A binder for this site on an acyl-CoA thioester hydrolase from Desulfovibrionales has to satisfy two kinds of chemistry at once. Tryptophan and leucine side chains offer nonpolar surface, while the charged residues, amides and backbone groups around them need polar partners if they are to give up water.

Target sequence: MPKLSENFPQPEVWHKHKVFYGETDAMGVVYYANYLKWFEIARNTYISQQGLTYSEIEAKGVFLPVREAHCRYYKPAHFDEIIYIRAAISEWKRASFKFIYEITNYEKSIVLALGYTVHPCVDKKGKPIAVPSWLKQACTIT

Starting nanobody (VHH) sequence: DVQLQASGGGSVQAGGSLRLSCVASQNISSFKNVGWYRQVPGSQRERVALIVEDDTFYAGSVEGRFTISRDNAKNSIYLQMNNLKPEDSAVYYCRAHSSRPYWGQGTQVTVSS

In silico complex, binder last:
């Protein structure tokens, strides 16, 4: 069983989520694809913590689609459980960056899932562009 | 730890101006993410203005009326507020962000009709 990372990248967020009935199958176990939605929610919380909105980033001509998503499931989440989604940016490349995620139980004592997403920076037409300095600086310790 | 001291609030009539100041306890030239937020009792704290590196961002409700600036030599962050409206009344907090946010104690702005 994996442990919570002790050297998780900073800044980080912990997004609290209560599992809804609509996220589960008939057995009360969360359907695997909903973990990717939880990753998205955590990214929104992360960006908000930096003082930005996705609308403002897009207004500057920068778009951040998902090129890769990966989730590994260790223990199921169940209806009506409270979980945490931990998120941070772990890597910056010239034209992309990577979020990593740890999903835990309420006590933050058990890892339920681990994952990552990779985000190219693109213009409105989908062409790759360099990660803007201001975006990187908003999200890093300097 | 960084300590931030906000000042410059007060009461003004609608259409008036105020300049808020935020002085840091240490050199803030390395903080690339600084800003001003405001809060009305019972509401969430909202971002008003932000500087990230050389770029500025404003809440739509204040764009064209407010100007954020910084003076690294004075360890200070400023908010020039022009053409003030009653809905701008709030406690204003300065913020400097690195690995985590640091907040000033707030300064009250009250705009009367």
């Amino acid at each position: 069983m994996p442990k919570l990372s002790e050297n998780f990248p900073q800044p980080e967020v912990w997004h609290k989520h209560k599992v809804f009935y609509g996220e589960t199958d008939a057995m009360g176990v969360v359907y695997y694809a909903n973990y990717l939605k939880w990753f998205e929610i955590a990214r929104n919380t992360y960006i908000s913590q930096q003082g930005l909105t996705y609308s403002e980033i897009e207004a500057k001509g920068v778009f951040l689609p998902v090129r890769e998503a990966h989730c590994r499931y260790y223990k199921p989440a169940h209806f009506d459980e409270i979980i945490y989604i931990r998120a941070a940016i772990s890597e910056w490349k010239r034209a992309s960056f990577k979020f990593i995620y740890e999903i835990t139980n309420y006590e933050k004592s058990i890892v339920l899932a681990l994952g990552y997403t990779v985000h190219p920076c693109v213009d409105k037409k989908g062409k790759p562009i360099a990660v803007p300095s201001w975006l990187k600086q908003a999200c890093t310790i300097t | 730890d960084v300590q931030l001291q906000a000042s410059g609030g007060g009461s003004v009539q609608a259409g008036g101006s105020l300049r808020l100041s935020c002085v840091a306890s240490q050199n803030i030239s390395s903080f690339k993410n600084v800003g001003w937020y405001r809060q009305v009792p019972g509401s969430q704290r909202e971002r008003v203005a932000l500087i990230v590196e050389d770029d500025t961002f404003y809440a739509g409700s204040v764009e064209g009326r407010f100007t954020i600036s910084r003076d690294n030599a004075k360890n200070s962050i400023y908010l020039q507020m022009n053409n003030l409206k009653p809905e701008d009344s709030a406690v204003y907090y300065c913020r400097a962000h690195s690995s985590r946010p640091y907040w000033g104690q707030g300064t009250q702005v009250t705009v009367s009709s």

All structures and binding outcomes here come from computation, and none has been measured. Residues are numbered sequentially along each chain, not by an antibody convention. Each design alters the baseline, the best design so far, and is compared with it.

## Design 1: S99W

With S99W in the binder's CDR3, the design scores below the baseline. Ser99 only grazes the target's Ile141, and the tryptophan variant has no reliable modelled pose. The rigid indole may be too bulky here, and serine stays.

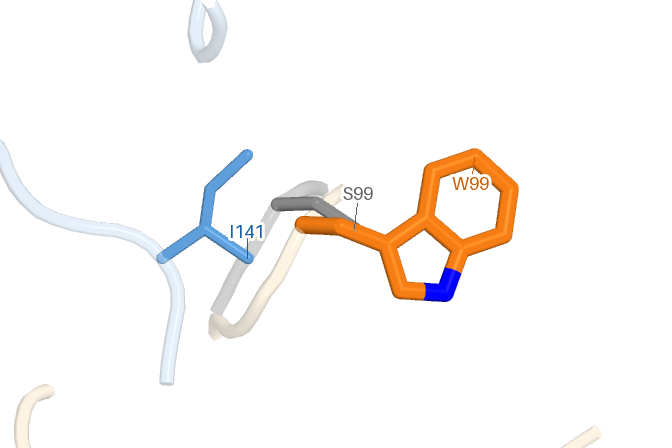
S99W beside the target's Ile141, with the old side chain gray, the new one orange and target residues blue. The close-ups each come from a single predicted structure, whose polar contacts are dashed; the text counts only contacts that most of the models share.

## Design 2: S99M

S99M leaves predicted affinity about the same. Flexible methionine rests against the target's Ile141, which serine hardly reaches, but the added nonpolar contact brings no clear gain and is not kept.

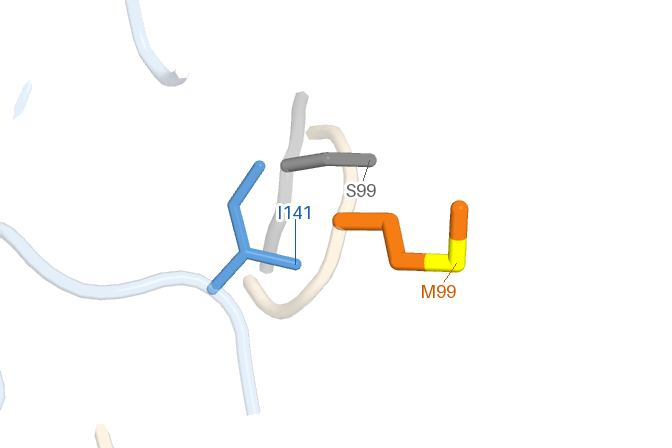
S99M next to the target's Ile141.

## Design 3: F57R

F57R, in CDR2, underperforms in silico. The binder's Phe57 lies against the target's Leu52, Glu56, Lys60 and Trp134, whereas the arginine variant cannot be placed with confidence. A charged group probably suits this partly nonpolar surface poorly, so phenylalanine remains.

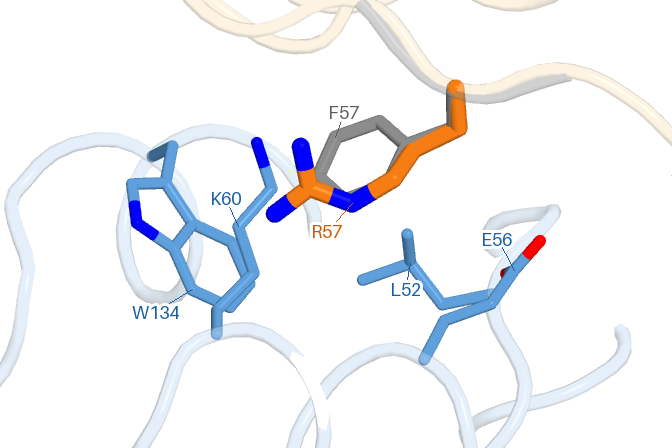
F57R laid onto the baseline's pose, with the target's Leu52, Glu56, Lys60 and Trp134.

## Design 4: H97K

H97K, in CDR3, is expected to be a much stronger binder. Histidine and lysine both hydrogen-bond to the target's Gln50, so the contacts alone do not explain the gain. Lysine's longer reach and charged amine may suit the polar surroundings better. This design becomes the baseline.

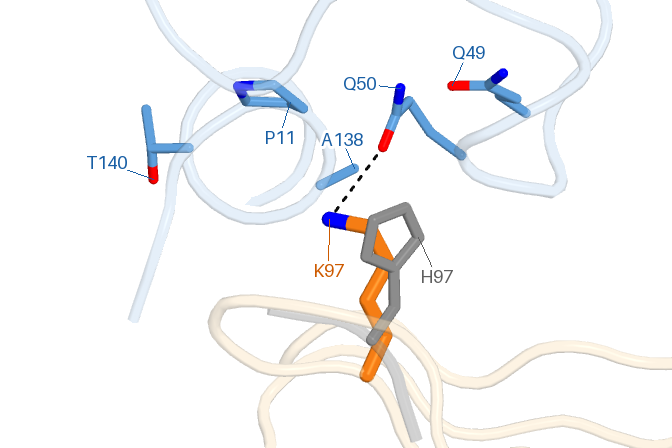
H97K among the target's Pro11, Gln49, Gln50, Ala138 and Thr140.

## Design 5: K32N

The CDR1 substitution K32N scores level with the baseline. Lysine leans on the target's Gln137, while asparagine hydrogen-bonds to that residue's side chain and backbone and sits against Thr142. The backbone of the binder's Ser30 also bonds to Thr142. New hydrogen bonds may merely replace those made with water, and the substitution is set aside.

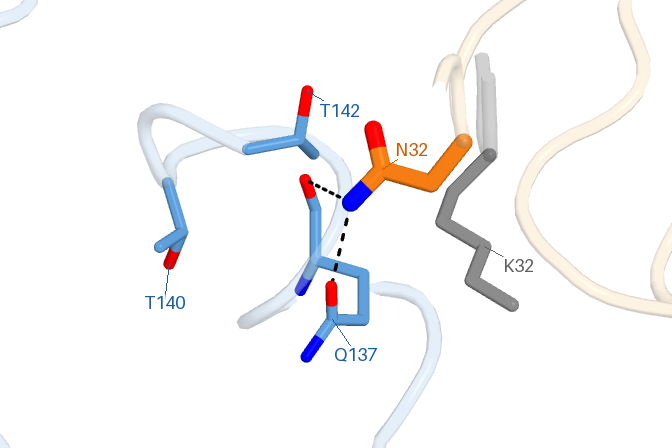
K32N with the target's Gln137, Thr140 and Thr142.

## Design 6: F57I

F57I is far inferior by the score. Phenylalanine's contacts with the target's Leu52, Glu56, Lys60 and Trp134 give way to an uncertain pose. Isoleucine is also nonpolar, which suggests that size and shape matter as well. Phe57 stays.

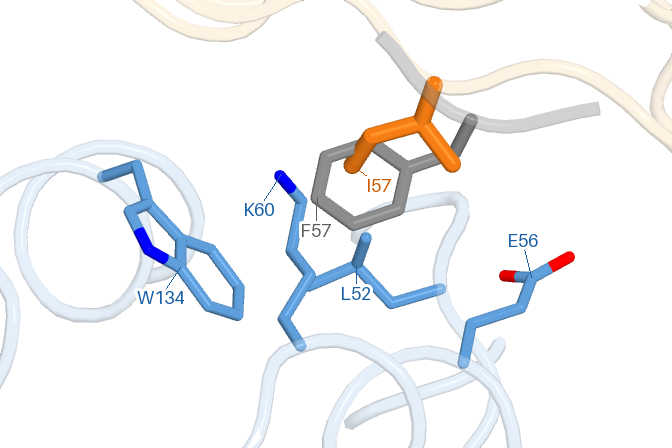
F57I near the target's Leu52, Glu56, Lys60 and Trp134.

## Design 7: E53Y

With E53Y in CDR2, predicted affinity is much lower. The binder's Glu53 hydrogen-bonds to the target's Ser133 and the backbone of Trp134, and nestles against both and Gln137. Tyrosine yields no dependable pose, perhaps because its ring cannot put a hydrogen-bond acceptor in the same place. Glutamate is retained.

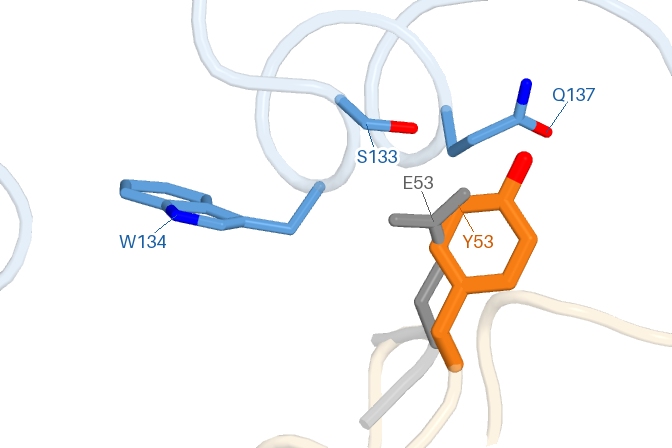
E53Y laid onto the baseline's pose, with the target's Ser133, Trp134 and Gln137.

## Design 8: E53M

E53M scores far below the baseline, and its placement is unresolved. Methionine is close to glutamate in length but has no oxygen to offer the target's Ser133 or Trp134 backbone. Bulk alone is therefore unlikely to explain the results here, and Glu53 remains.

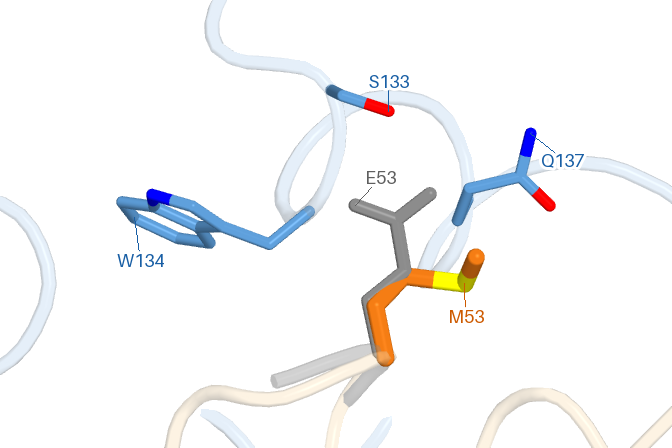
E53M superimposed on the baseline's pose, beside the target's Ser133, Trp134 and Gln137.

## Design 9: D55V

D55V, in CDR2, outperforms the baseline in silico. Aspartate forms a salt bridge with the target's Lys60 and touches Trp134, while valine packs against both. An exposed salt bridge is often worth little, and covering the indole and lysine's hydrocarbon stem plausibly pays more. Val55 is carried forward.

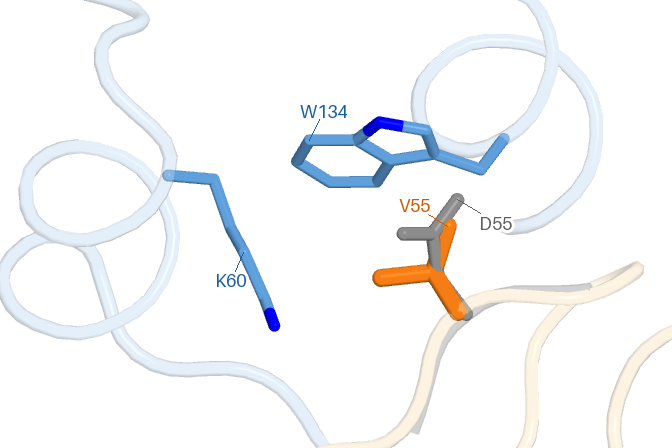
D55V with the target's Lys60 and Trp134.

## Design 10: F57L

F57L is expected to be a weaker binder. Leucine only brushes the target's Leu52, Glu56 and Lys60 and misses Trp134, where phenylalanine engages all of them.

Elsewhere, the binder's Asn33 and Arg95 lose their bonds to the backbones of the target's Gln50 and Gln49, respectively, and the binder's Leu50 leaves the target's Leu52. Although the binder's Lys97 gains a bond to the backbone of the target's Ala138, the smaller side chain seems to unsettle the interface. Phe57 is kept.

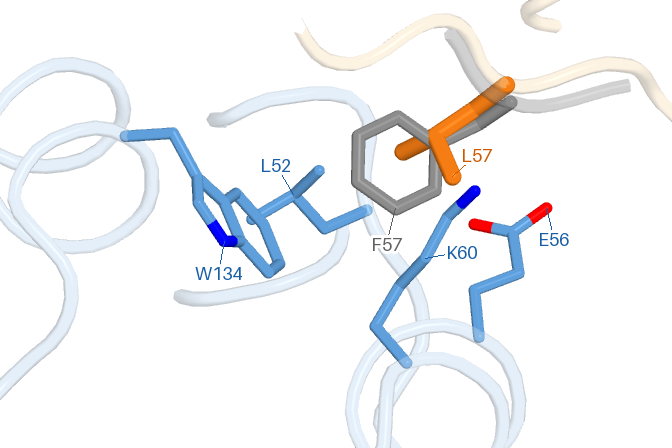
F57L facing the target's Leu52, Glu56, Lys60 and Trp134.

## Design 11: K32N and N33S

Together, K32N and N33S in CDR1 score above the baseline. Like lysine, Asn32 rests on the target's Gln137, but it adds hydrogen bonds to the backbones of Gln137, Thr140 and Thr142 and to both threonine side chains. Ser33 gives up asparagine's bond to the backbone of the target's Gln50 and makes no lasting contact. The binder's Lys97 gains a bond to the backbone of the target's Ala138.

The smaller serine may let Asn32 settle into place. However, K32N alone was neutral on an earlier baseline and N33S is untested alone, so the credit belongs to the pair. Both are carried forward.

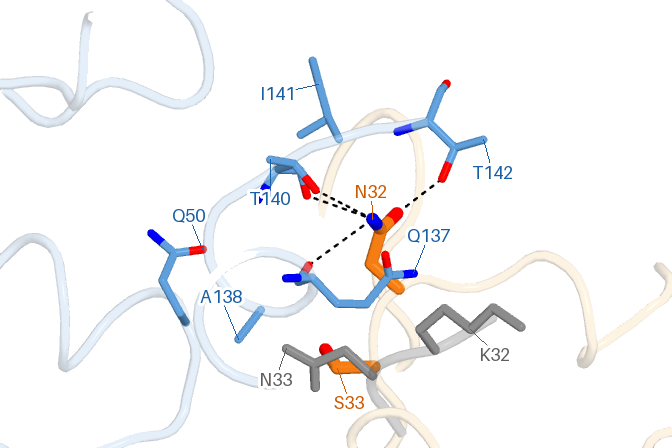
K32N and N33S with the target's Gln50, Gln137, Ala138, Thr140, Ile141 and Thr142.

## Design 12: F57H

F57H underperforms by a wide margin, with no trustworthy pose. Histidine keeps an aromatic ring, but one that is smaller and more polar, and probably a poor cover for the target's Leu52 and Trp134. Phenylalanine stays.

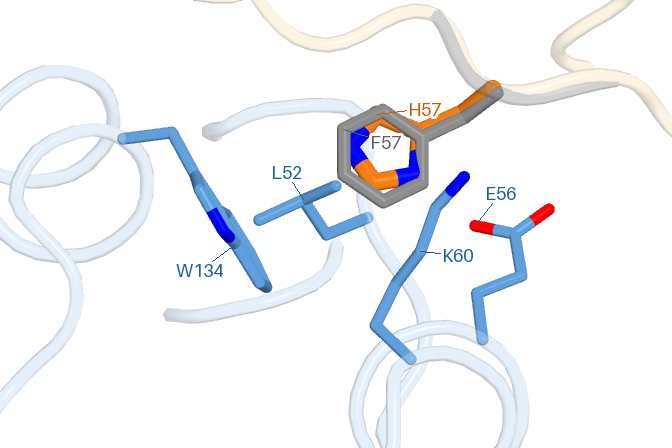
F57H laid onto the baseline's pose, with the target's Leu52, Glu56, Lys60 and Trp134.

## Design 13: P101I

P101I, in CDR3, gives higher predicted affinity. Proline has no persistent target contact, and isoleucine only skims the target's Gln49. However, the binder's Lys97 now bonds to the backbone of the target's Thr140, and its Ser99 makes a backbone-to-backbone hydrogen bond with the target's Thr142. Removing proline's constraint may let the loop fit better. Ile101 joins the baseline.

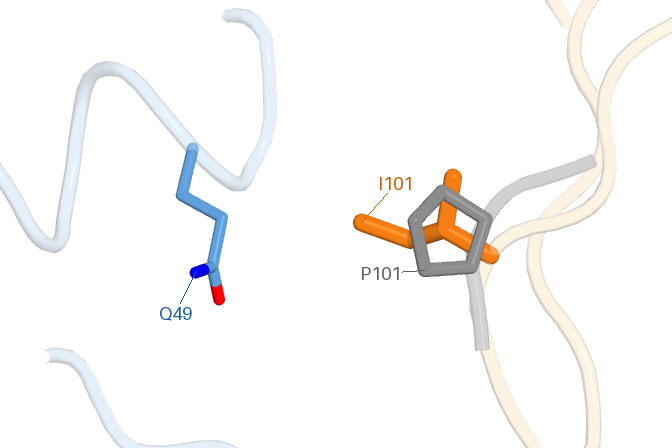
P101I near the target's Gln49.

## Design 14: K97A

K97A is inferior by the score. Lysine hydrogen-bonds to the target's Gln50 and the backbones of Ala138 and Thr140, while alanine holds no contact. The binder's Asn32 also loses bonds to the target's Thr140 side chain and Thr142 backbone, along with its packing on Ile141. The long amine-tipped side chain appears to steady this region, and it is retained.

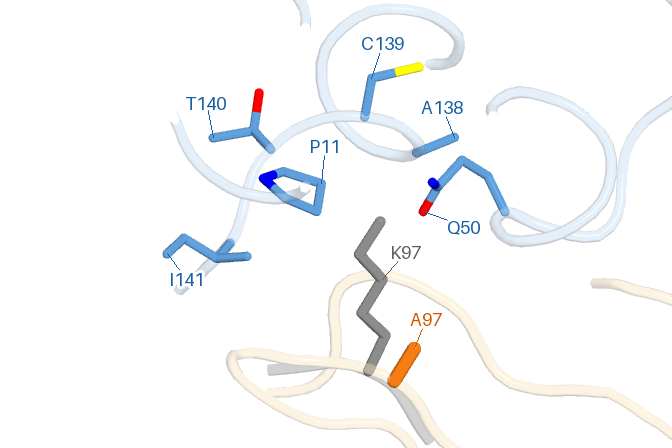
K97A among the target's Pro11, Gln50, Ala138, Cys139, Thr140 and Ile141.

## Design 15: S98D

Predicted affinity is lower with S98D in CDR3. Serine makes a backbone-to-backbone hydrogen bond with the target's Thr142, which aspartate scarcely contacts. The binder's Lys97 and Ser99 gain packing on the target's Gln50 and Ile141, respectively, but its Asn32 loses packing on Gln137 and bonds to Thr140 and the Thr142 backbone. The larger, charged side chain may shift the loop, so Ser98 stays.

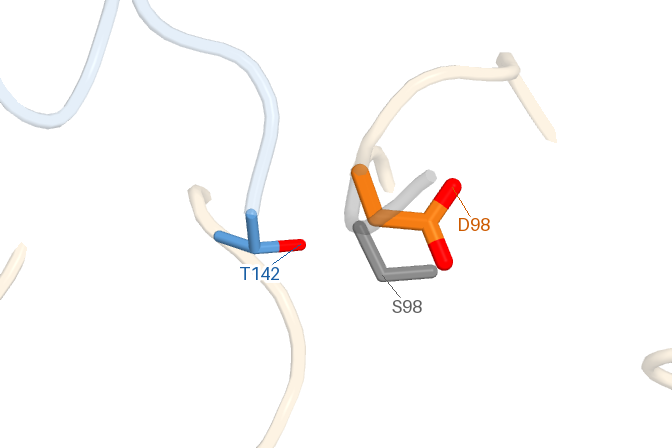
S98D beside the target's Thr142.

## Design 16: E53Q

E53Q performs on a par with the baseline in silico. Glutamine preserves glutamate's contacts with the target's Ser133, Trp134 and Gln137 and adds a hydrogen bond to Gln137. The backbones of the binder's Phe31 and Asn32 also bond to Gln137, while Asn32 loses its bond to the target's Thr142 backbone. Hydrogen-bonding geometry thus seems to matter more here than charge. Glu53 is kept.

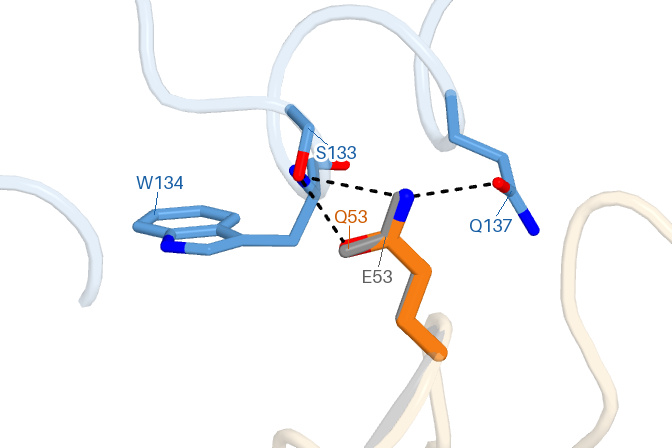
E53Q with the target's Ser133, Trp134 and Gln137.

## What this target wants

The best design overall is design 13, carrying K32N, N33S, D55V, H97K and P101I. It scores far above the start, and its interface is modelled with confidence.

Final sequence: DVQLQASGGGSVQAGGSLRLSCVASQNISSFNSVGWYRQVPGSQRERVALIVEDVTFYAGSVEGRFTISRDNAKNSIYLQMNNLKPEDSAVYYCRAKSSRIYWGQGTQVTVSS

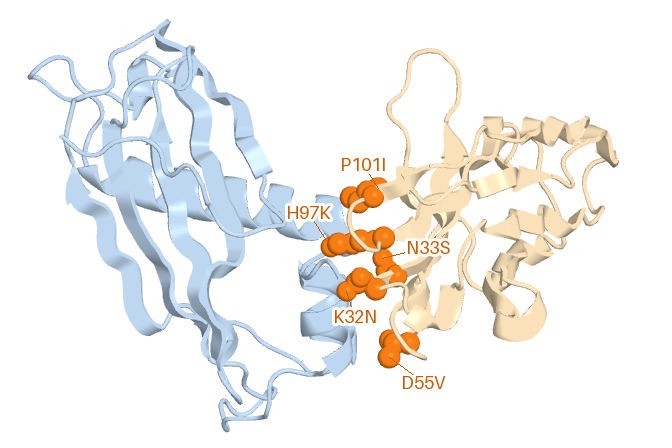
The final complex, with the target pale blue, the binder pale orange and side chains that differ from the start as orange spheres.

Around the target's Leu52, Lys60 and Trp134, the predictions favor nonpolar cover from the binder: phenylalanine at 57 and valine at 55, alongside the unchanged Leu50 and Val52. At the polar edges, they favor glutamate or glutamine at binder position 53 for the target's Ser133 and Trp134 backbone. The binder's Arg47 pairs with the target's Glu56, and its Arg95 bonds to the backbone of the target's Gln49, though neither is varied.

Along the target's Gln137 to Thr142, the predictions favor hydrogen bonding, much of it to backbone. The binder supplies this through Lys97, which also reaches the target's Gln50, through Asn32 combined with Ser33, and through the backbones of Ser98 and Ser99, with isoleucine preferred to proline at 101.

The predictions argue against smaller or more polar replacements for the binder's Phe57, tyrosine or methionine at 53, histidine or alanine at 97, aspartate at 98 and tryptophan at 99.